Client: How does a small protein grip a surface crowded with aspartates and glutamates, with exposed aromatic rings among them? My target is an N-acetyltransferase domain-containing protein from Bacteroidota, possibly just one domain of it, and my design is a 65-residue minibinder.

Target sequence: MGLKLIEDREFERDYELDDDGREITIVFDEWDYTFSFRENGERIGDEFVFIDESGNEEKYLLARMFSPFPGSGIGQAVLEMFIDITGASIYTRRNDGIVRDDGSNLIDGAPRFVAKMQKLGLIEEWD

Starting design: QEPSPWKIISERRYLLYLNGRSVEEAVYLPDGSVRVRFKNGSEYQLRYDPATGRYYAQRLKKPYQ

Here is the predicted structure of the unmutated complex.
């Protein structure tokens, strides 16, 4: 595993990266359904963004999935934390090449990440 | 920092904010609402309306502000 959980503060979880001992905090903003990342008191990288398209809090679209350290296991940790807190399921757009205004279309490494998470049962399979 | 508009929330979210492990302070106000501040600096105001059975919340401060 590329990450070790150090502390769980409900809406924040501290992890240590295995390779170099860096400490990263994953921060969940439950109001906006976003995850951000902090290191040494500073926000780093971009966000994961979830959207409750139906408004019923049962399923969330994962619209942005930018890890500050791709391949470290942070993306999986975000999804696990989201499910632990909300109890909801997660889905994505299909990898169909359609560009969407909300940026939810799958690009770059996202299709591989989504496929891996579907295999683990953290993201719903497409029909 | 301008508070968010009030919105209807589920009972689950209301209890999550009210009973969260990371709550640093909860102040019950004279109008029956509760102001909650979390260790990361986020703040919410919570209200339950017994006449309708509905739960409401607004965010007063984002985390890390």
């Amino acid at each position: 595993m590329g990450l070790k959980l150090i502390e769980d503060r409900e809406f924040e979880r501290d992890y240590e990266l295995d390779d170099d001992g860096r400490e990263i905090t994953i921060v969940f903003d439950e109001w906006d359904y976003t995850f951000s990342f902090r290191e040494n008191g500073e926000r780093i990288g971009d966000e994961f963004v979830f959207i409750d398209e139906s408004g019923n809090e049962e399923k969330y679209l994962l619209a942005r999935m930018f890890s500050p350290f791709p391949g470290s296991g942070i993306g999986q940790a975000v999804l696990e934390m989201f499910i632990d807190i909300t109890g909801a399921s997660i889905y994505t757009r299909r990898n169909d090449g359609i560009v969407r205004d909300d940026g939810s279309n799958l690009i770059d490494g996202a299709p591989r990440f989504v496929a891996k998470m579907q295999k683990l049962g953290l993201i719903e399979e497409w029909d | 920092q301008e508070p968010s508009p009030w919105k209807i929330i589920s009972e689950r979210r209301y209890l999550l904010y009210l009973n969260g492990r990371s709550v640093e302070e909860a102040v019950y106000l004279p109008d029956g609402s509760v102001r909650v501040r979390f260790k990361n600096g986020s703040e919410y105001q919570l209200r339950y309306d017994p006449a309708t059975g509905r739960y409401y919340a607004q965010r007063l401060k984002k985390p890390y502000q």

Consultant: Burying a carboxylate costs it its water, so it generally needs a polar partner, while aromatic rings offer surface to pack against. All structures and effects here are computed by a predictive model, and none is confirmed by experiment. Each step is compared with the reference, the best design so far.

Client: The first step is L16R, in the binder's first helix, where leucine rests against the target's F11.

Consultant: Predicted binding is greatly improved, and this becomes the reference. R16 forms a salt bridge with target E30 and lies against E30 and I85, while binder R13 gains a hydrogen bond to the backbone of target W31. Arginine probably suits this spot because it offers both a greasy stem and a charged tip.

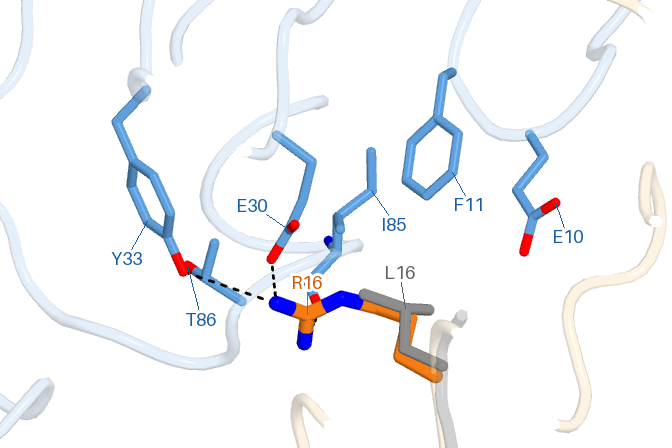
L16R near target F11, E30 and I85, with the old side chain gray, the new one orange and target residues blue. The close-ups each come from a single predicted structure, whose polar contacts are dashed; the discussion ignores those that don't recur across predictions.

Client: What about R16S, replacing the arginine that now touches target E30 and I85?

Consultant: Predicted binding is much weaker. Serine makes no lasting contact, apparently being too short, and binder R12 loses its hold on target T86. R16 stays.

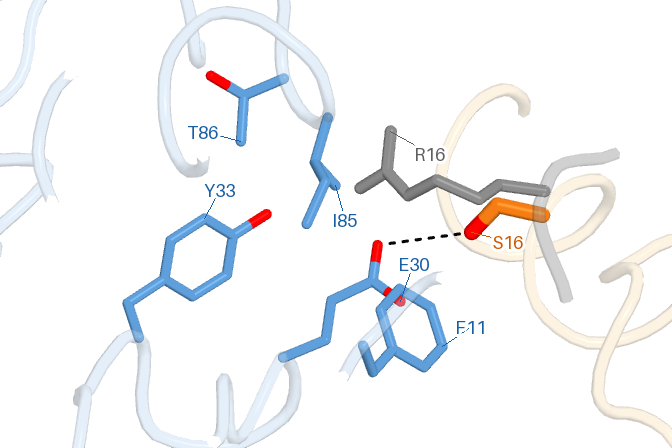
R16S, with target E30, I85 and T86.

Client: Binder S4 sits in a loop against the target's W31. How does S4R fare?

Consultant: It is predicted to impair binding, so it is dropped. The arginine finds no stable partner, although binder Y17 gains contact with W31. A long, flexible chain may settle poorly beside that ring.

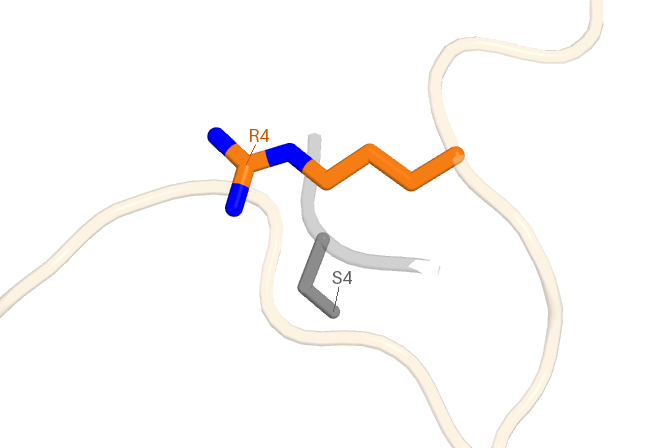
S4R, with the old binder laid onto the new pose and no target residue close enough to draw.

Client: And S4V, changing the same serine beside target W31?

Consultant: Predicted binding is reduced here too. Valine makes no consistent contact with the target, which suggests that being small and hydrophobic is not enough.

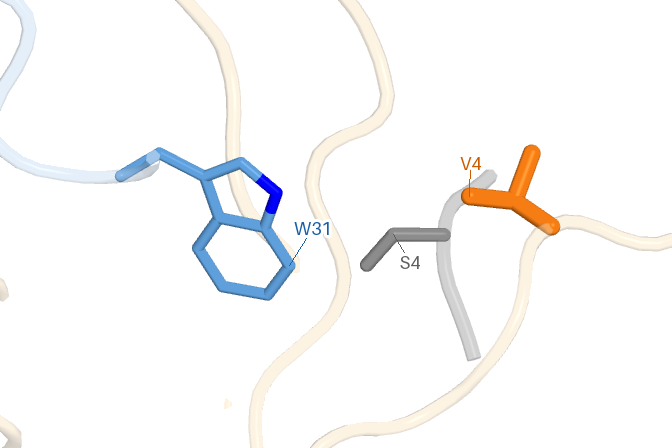
S4V, with target W31.

Client: In the binder's first helix, R12 hydrogen-bonds to the backbone of target I85 and T86 and leans on T86. What does R12L do?

Consultant: It weakens predicted binding sharply, and the model cannot place the binder with confidence. Leucine has no side-chain donor for backbone carbonyls, a plausible cause, though there are no reliable new contacts to examine.

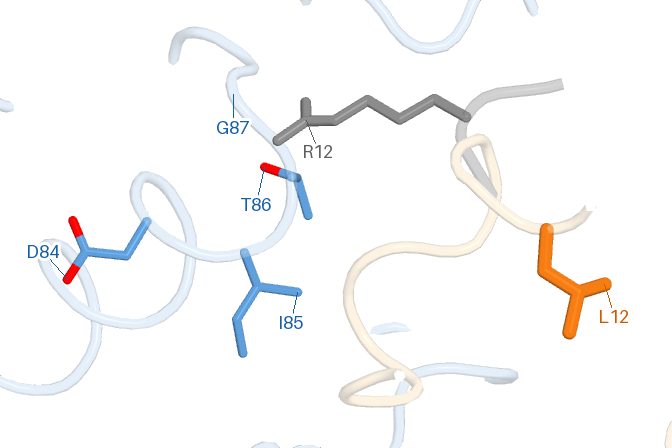
L12 of the R12L variant laid onto the earlier design's pose, near target I85, T86 and G87.

Client: Next is Y44R, in the binder's third strand, where tyrosine lies against target W31.

Consultant: Predicted binding is strongly reduced. R44 still touches W31 and forms salt bridges with target D29 and E30, but binder R13 and R16 lose their packing on E30, and R13 its bond to the W31 backbone. The added charge seems to disturb its neighbours more than it helps.

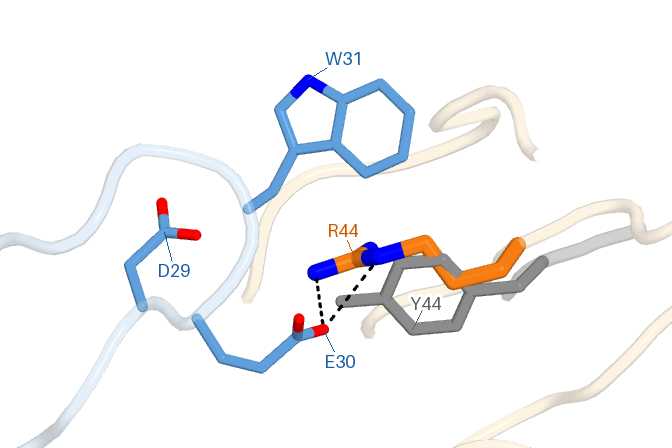
Y44R, with target D29, E30 and W31.

Client: Binder A57, in the fourth strand, also touches target W31. What happens with A57L?

Consultant: The mutation is predicted to impair binding severely. Leucine reaches W31, but binder Y44 loses the ring and R13 its backbone bond there. Despite new contacts elsewhere, the extra bulk probably crowds the tryptophan's niche.

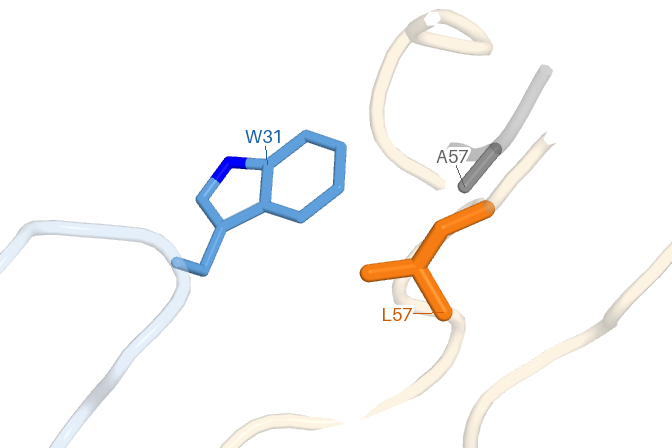
A57L, with target W31.

Client: Back to the binder's loop serine against target W31: S4T?

Consultant: Predicted binding is stronger, and T4 joins R16 in the reference. Threonine stays against W31. Binder Y17 also meets the ring, while R12 loses packing on target T86. Since Y17 did the same with S4R, that alone cannot explain the gain. Valine has a similar shape to threonine, so the hydroxyl may matter, though no hydrogen bond to the target appears.

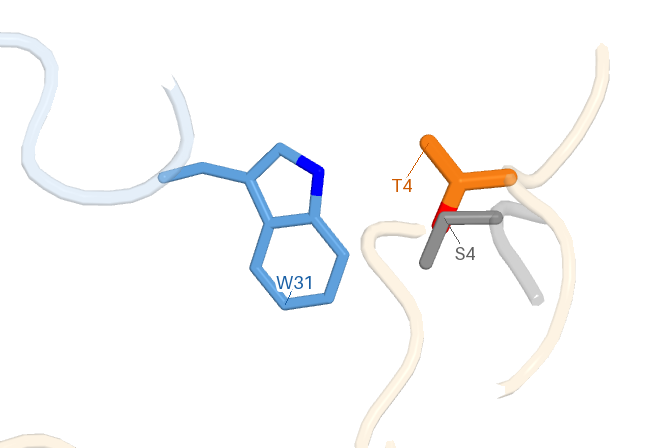
S4T, with target W31.

Client: Binder S10, in a loop, hydrogen-bonds to target E57. How about S10K?

Consultant: Predicted binding is weaker, so serine remains. Lysine lies along target N56 and E57 with neither the hydrogen bond nor a salt bridge, although binder R13 now pairs with E57. The short hydroxyl is probably better placed for this carboxylate.

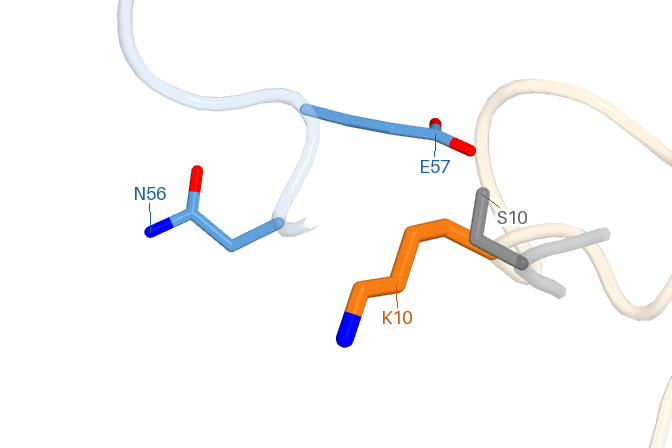
S10K, with target N56 and E57.

Client: R59, in the binder's fourth strand, forms salt bridges with target D29 and D32 and rests on W31. What of R59Y?

Consultant: Predicted binding falls steeply. Tyrosine keeps the W31 contact but cannot form salt bridges. Binder K62 takes over both aspartates, apparently without making up the loss, and Y17 leaves W31.

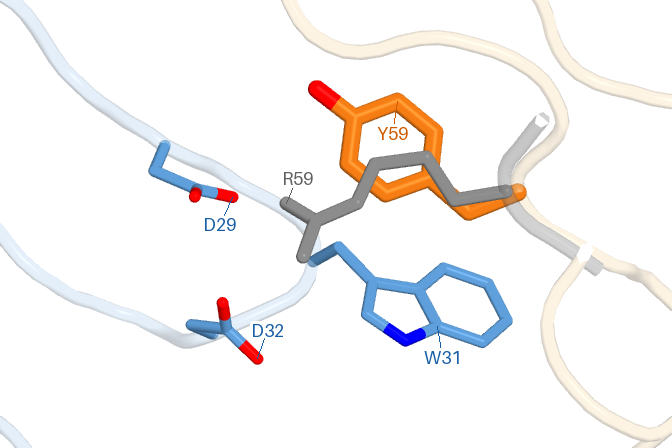
R59Y, with target D29, W31 and D32.

Client: Binder S22, in a loop, sits against target E10 and hydrogen-bonds to it through both backbone and side chain. Does S22N change things?

Consultant: Yes, predicted binding is far weaker. Asparagine keeps only the backbone bond. Its larger amide probably cannot fit where the hydroxyl meets E10.

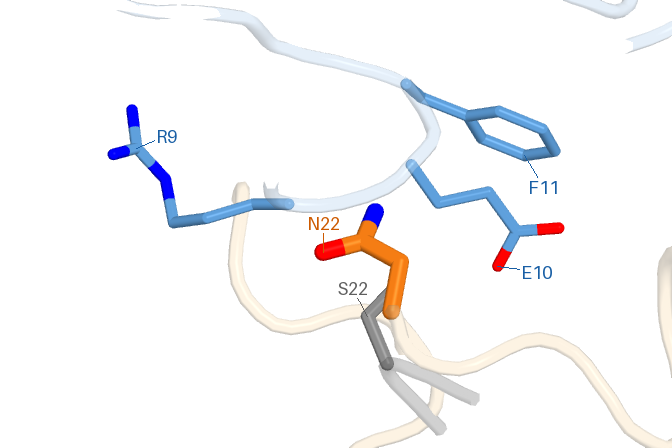
S22N, with target R9, E10 and F11.

Client: Now R16E, at the binder arginine that pairs with target E30 and lies against I85.

Consultant: This is predicted to impair binding heavily. Glutamate only grazes I85, and the salt bridge is gone. Repulsion from E30 and a shorter reach are likely reasons.

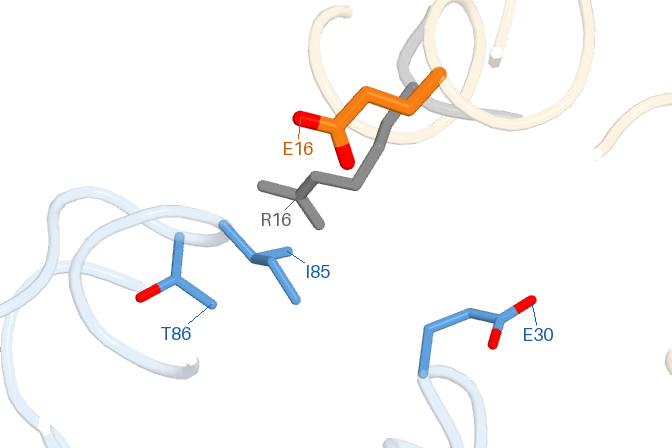
R16E, with target E30, I85 and T86.

Client: Binder G20, in the loop after the first helix, just brushes target E10. What is the outcome of G20P?

Consultant: A large reduction in predicted binding. Proline has no persistent target contact, and binder R21 loses its backbone bond to E10, though N19 picks up that glutamate. Proline's restricted backbone may reshape the turn.

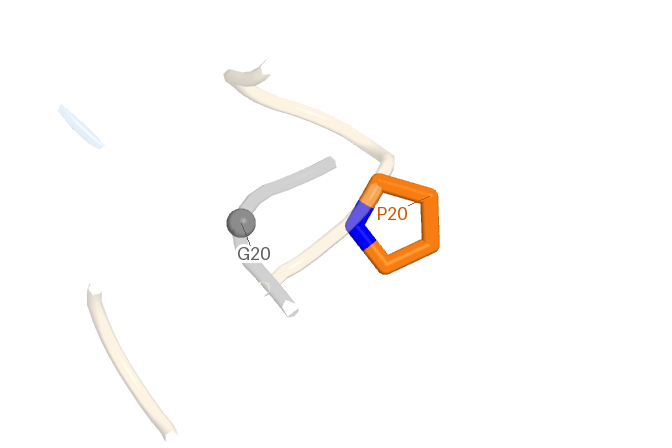
G20P, with the old binder laid onto the new pose and no target residue near enough to show.

Client: And R16K, again replacing the binder's contact with target E30 and I85?

Consultant: Predicted binding is much reduced. Lysine hydrogen-bonds to the I85 backbone but loses the packing and the E30 salt bridge. Together with leucine, serine and glutamate, it suggests that this position needs arginine's reach and broad guanidinium group, beyond simple positive charge.

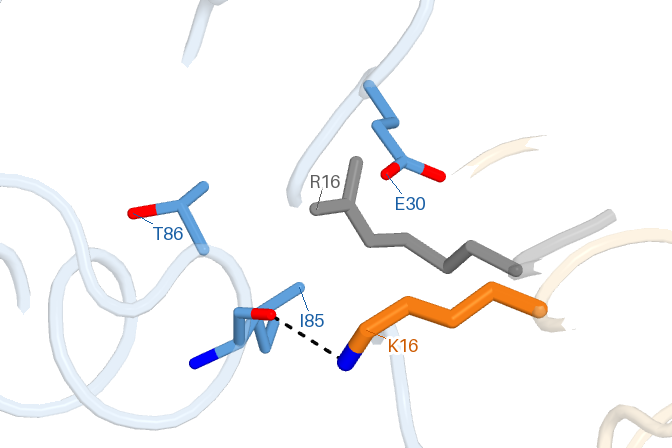
R16K, with target E30, I85 and T86.

Client: What about R59W, at the binder arginine spanning target D29, W31 and D32?

Consultant: Predicted binding is far weaker, with no trustworthy placement of the binder. Losing the charge beside the aspartates may be responsible, but the contacts cannot be assessed.

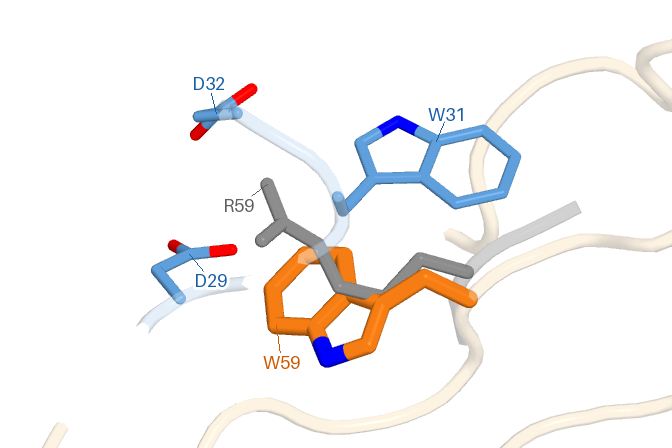
R59W, with target D29, W31 and D32.

Client: And R59K, facing those same target residues?

Consultant: It too is predicted to impair binding greatly. Lysine keeps D29 and W31 but misses D32, and binder Y17 comes off W31. Arginine's forked tip can engage both aspartates, probably explaining why none of its replacements matches it.

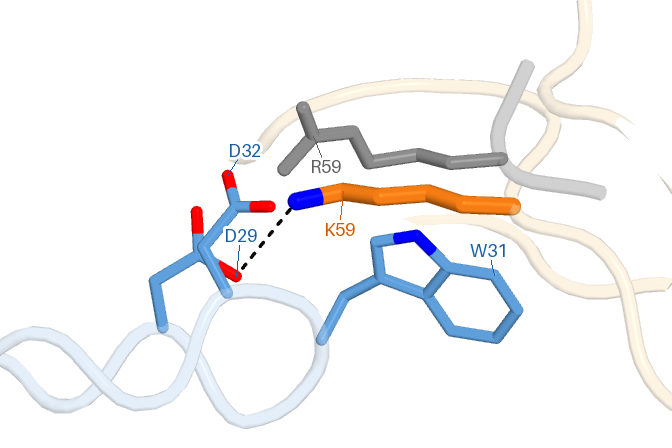
R59K, with target D29, W31 and D32.

Client: Binder N40, in a loop, touches and hydrogen-bonds to target E12. How does N40R do?

Consultant: Predicted binding is improved, and the mutation is kept. R40 leaves E12 to lie on target F11, hydrogen-bond to the F28 backbone and form a salt bridge with E30. Binder R13 gives up E30 and pairs with target E57, while R16 replaces it in bonding to target Y33. The longer side chain seems to let the arginines spread more favorably across the acidic surface.

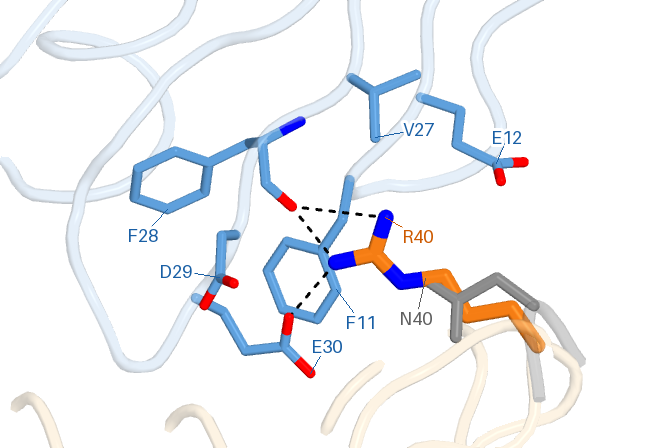
N40R, with target F11, E12, F28 and E30.

Client: Which design comes out best overall?

Consultant: The one carrying S4T/L16R/N40R. Its predicted binding is much stronger than the starting design's, and its interface is modelled with confidence.

Final design: QEPTPWKIISERRYLRYLNGRSVEEAVYLPDGSVRVRFKRGSEYQLRYDPATGRYYAQRLKKPYQ

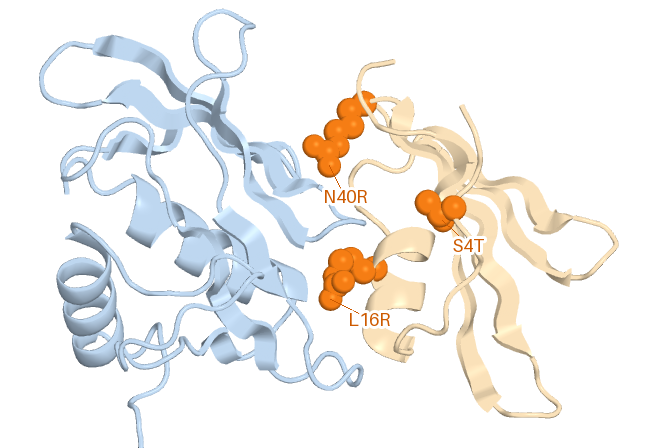
The final complex, with the target pale blue, the binder pale orange and the side chains that differ from the start as orange spheres.

Client: So what does this target want from a binder?

Consultant: The predictions favor arginines placed where they can pack as well as make polar bonds. Binder R59 spans target D29 and D32 beside W31, and R40 reaches F11, F28 and E30. R12 and R16 bond to the target backbone at T86 and I85. In the final model R16 also lies on F11 and bonds to Y33, leaving the E30 salt bridge to R40.

Around target W31, they favor a close fit from binder T4, A57 and the aromatic Y44, with K7 and Y17 also touching the ring. Small hydroxyl side chains suit binder positions 10 and 22, facing target E57 and E10, and glycine suits the turn at 20.

They disfavor extra bulk at binder position 57, proline at 20, short or acidic residues at 16, and lysine as a substitute for arginine at 16 or 59. Added positive charge at 4, 10 or 44 also weakens predicted binding, so even on this acidic surface a charge appears to help only where it fits among its neighbours.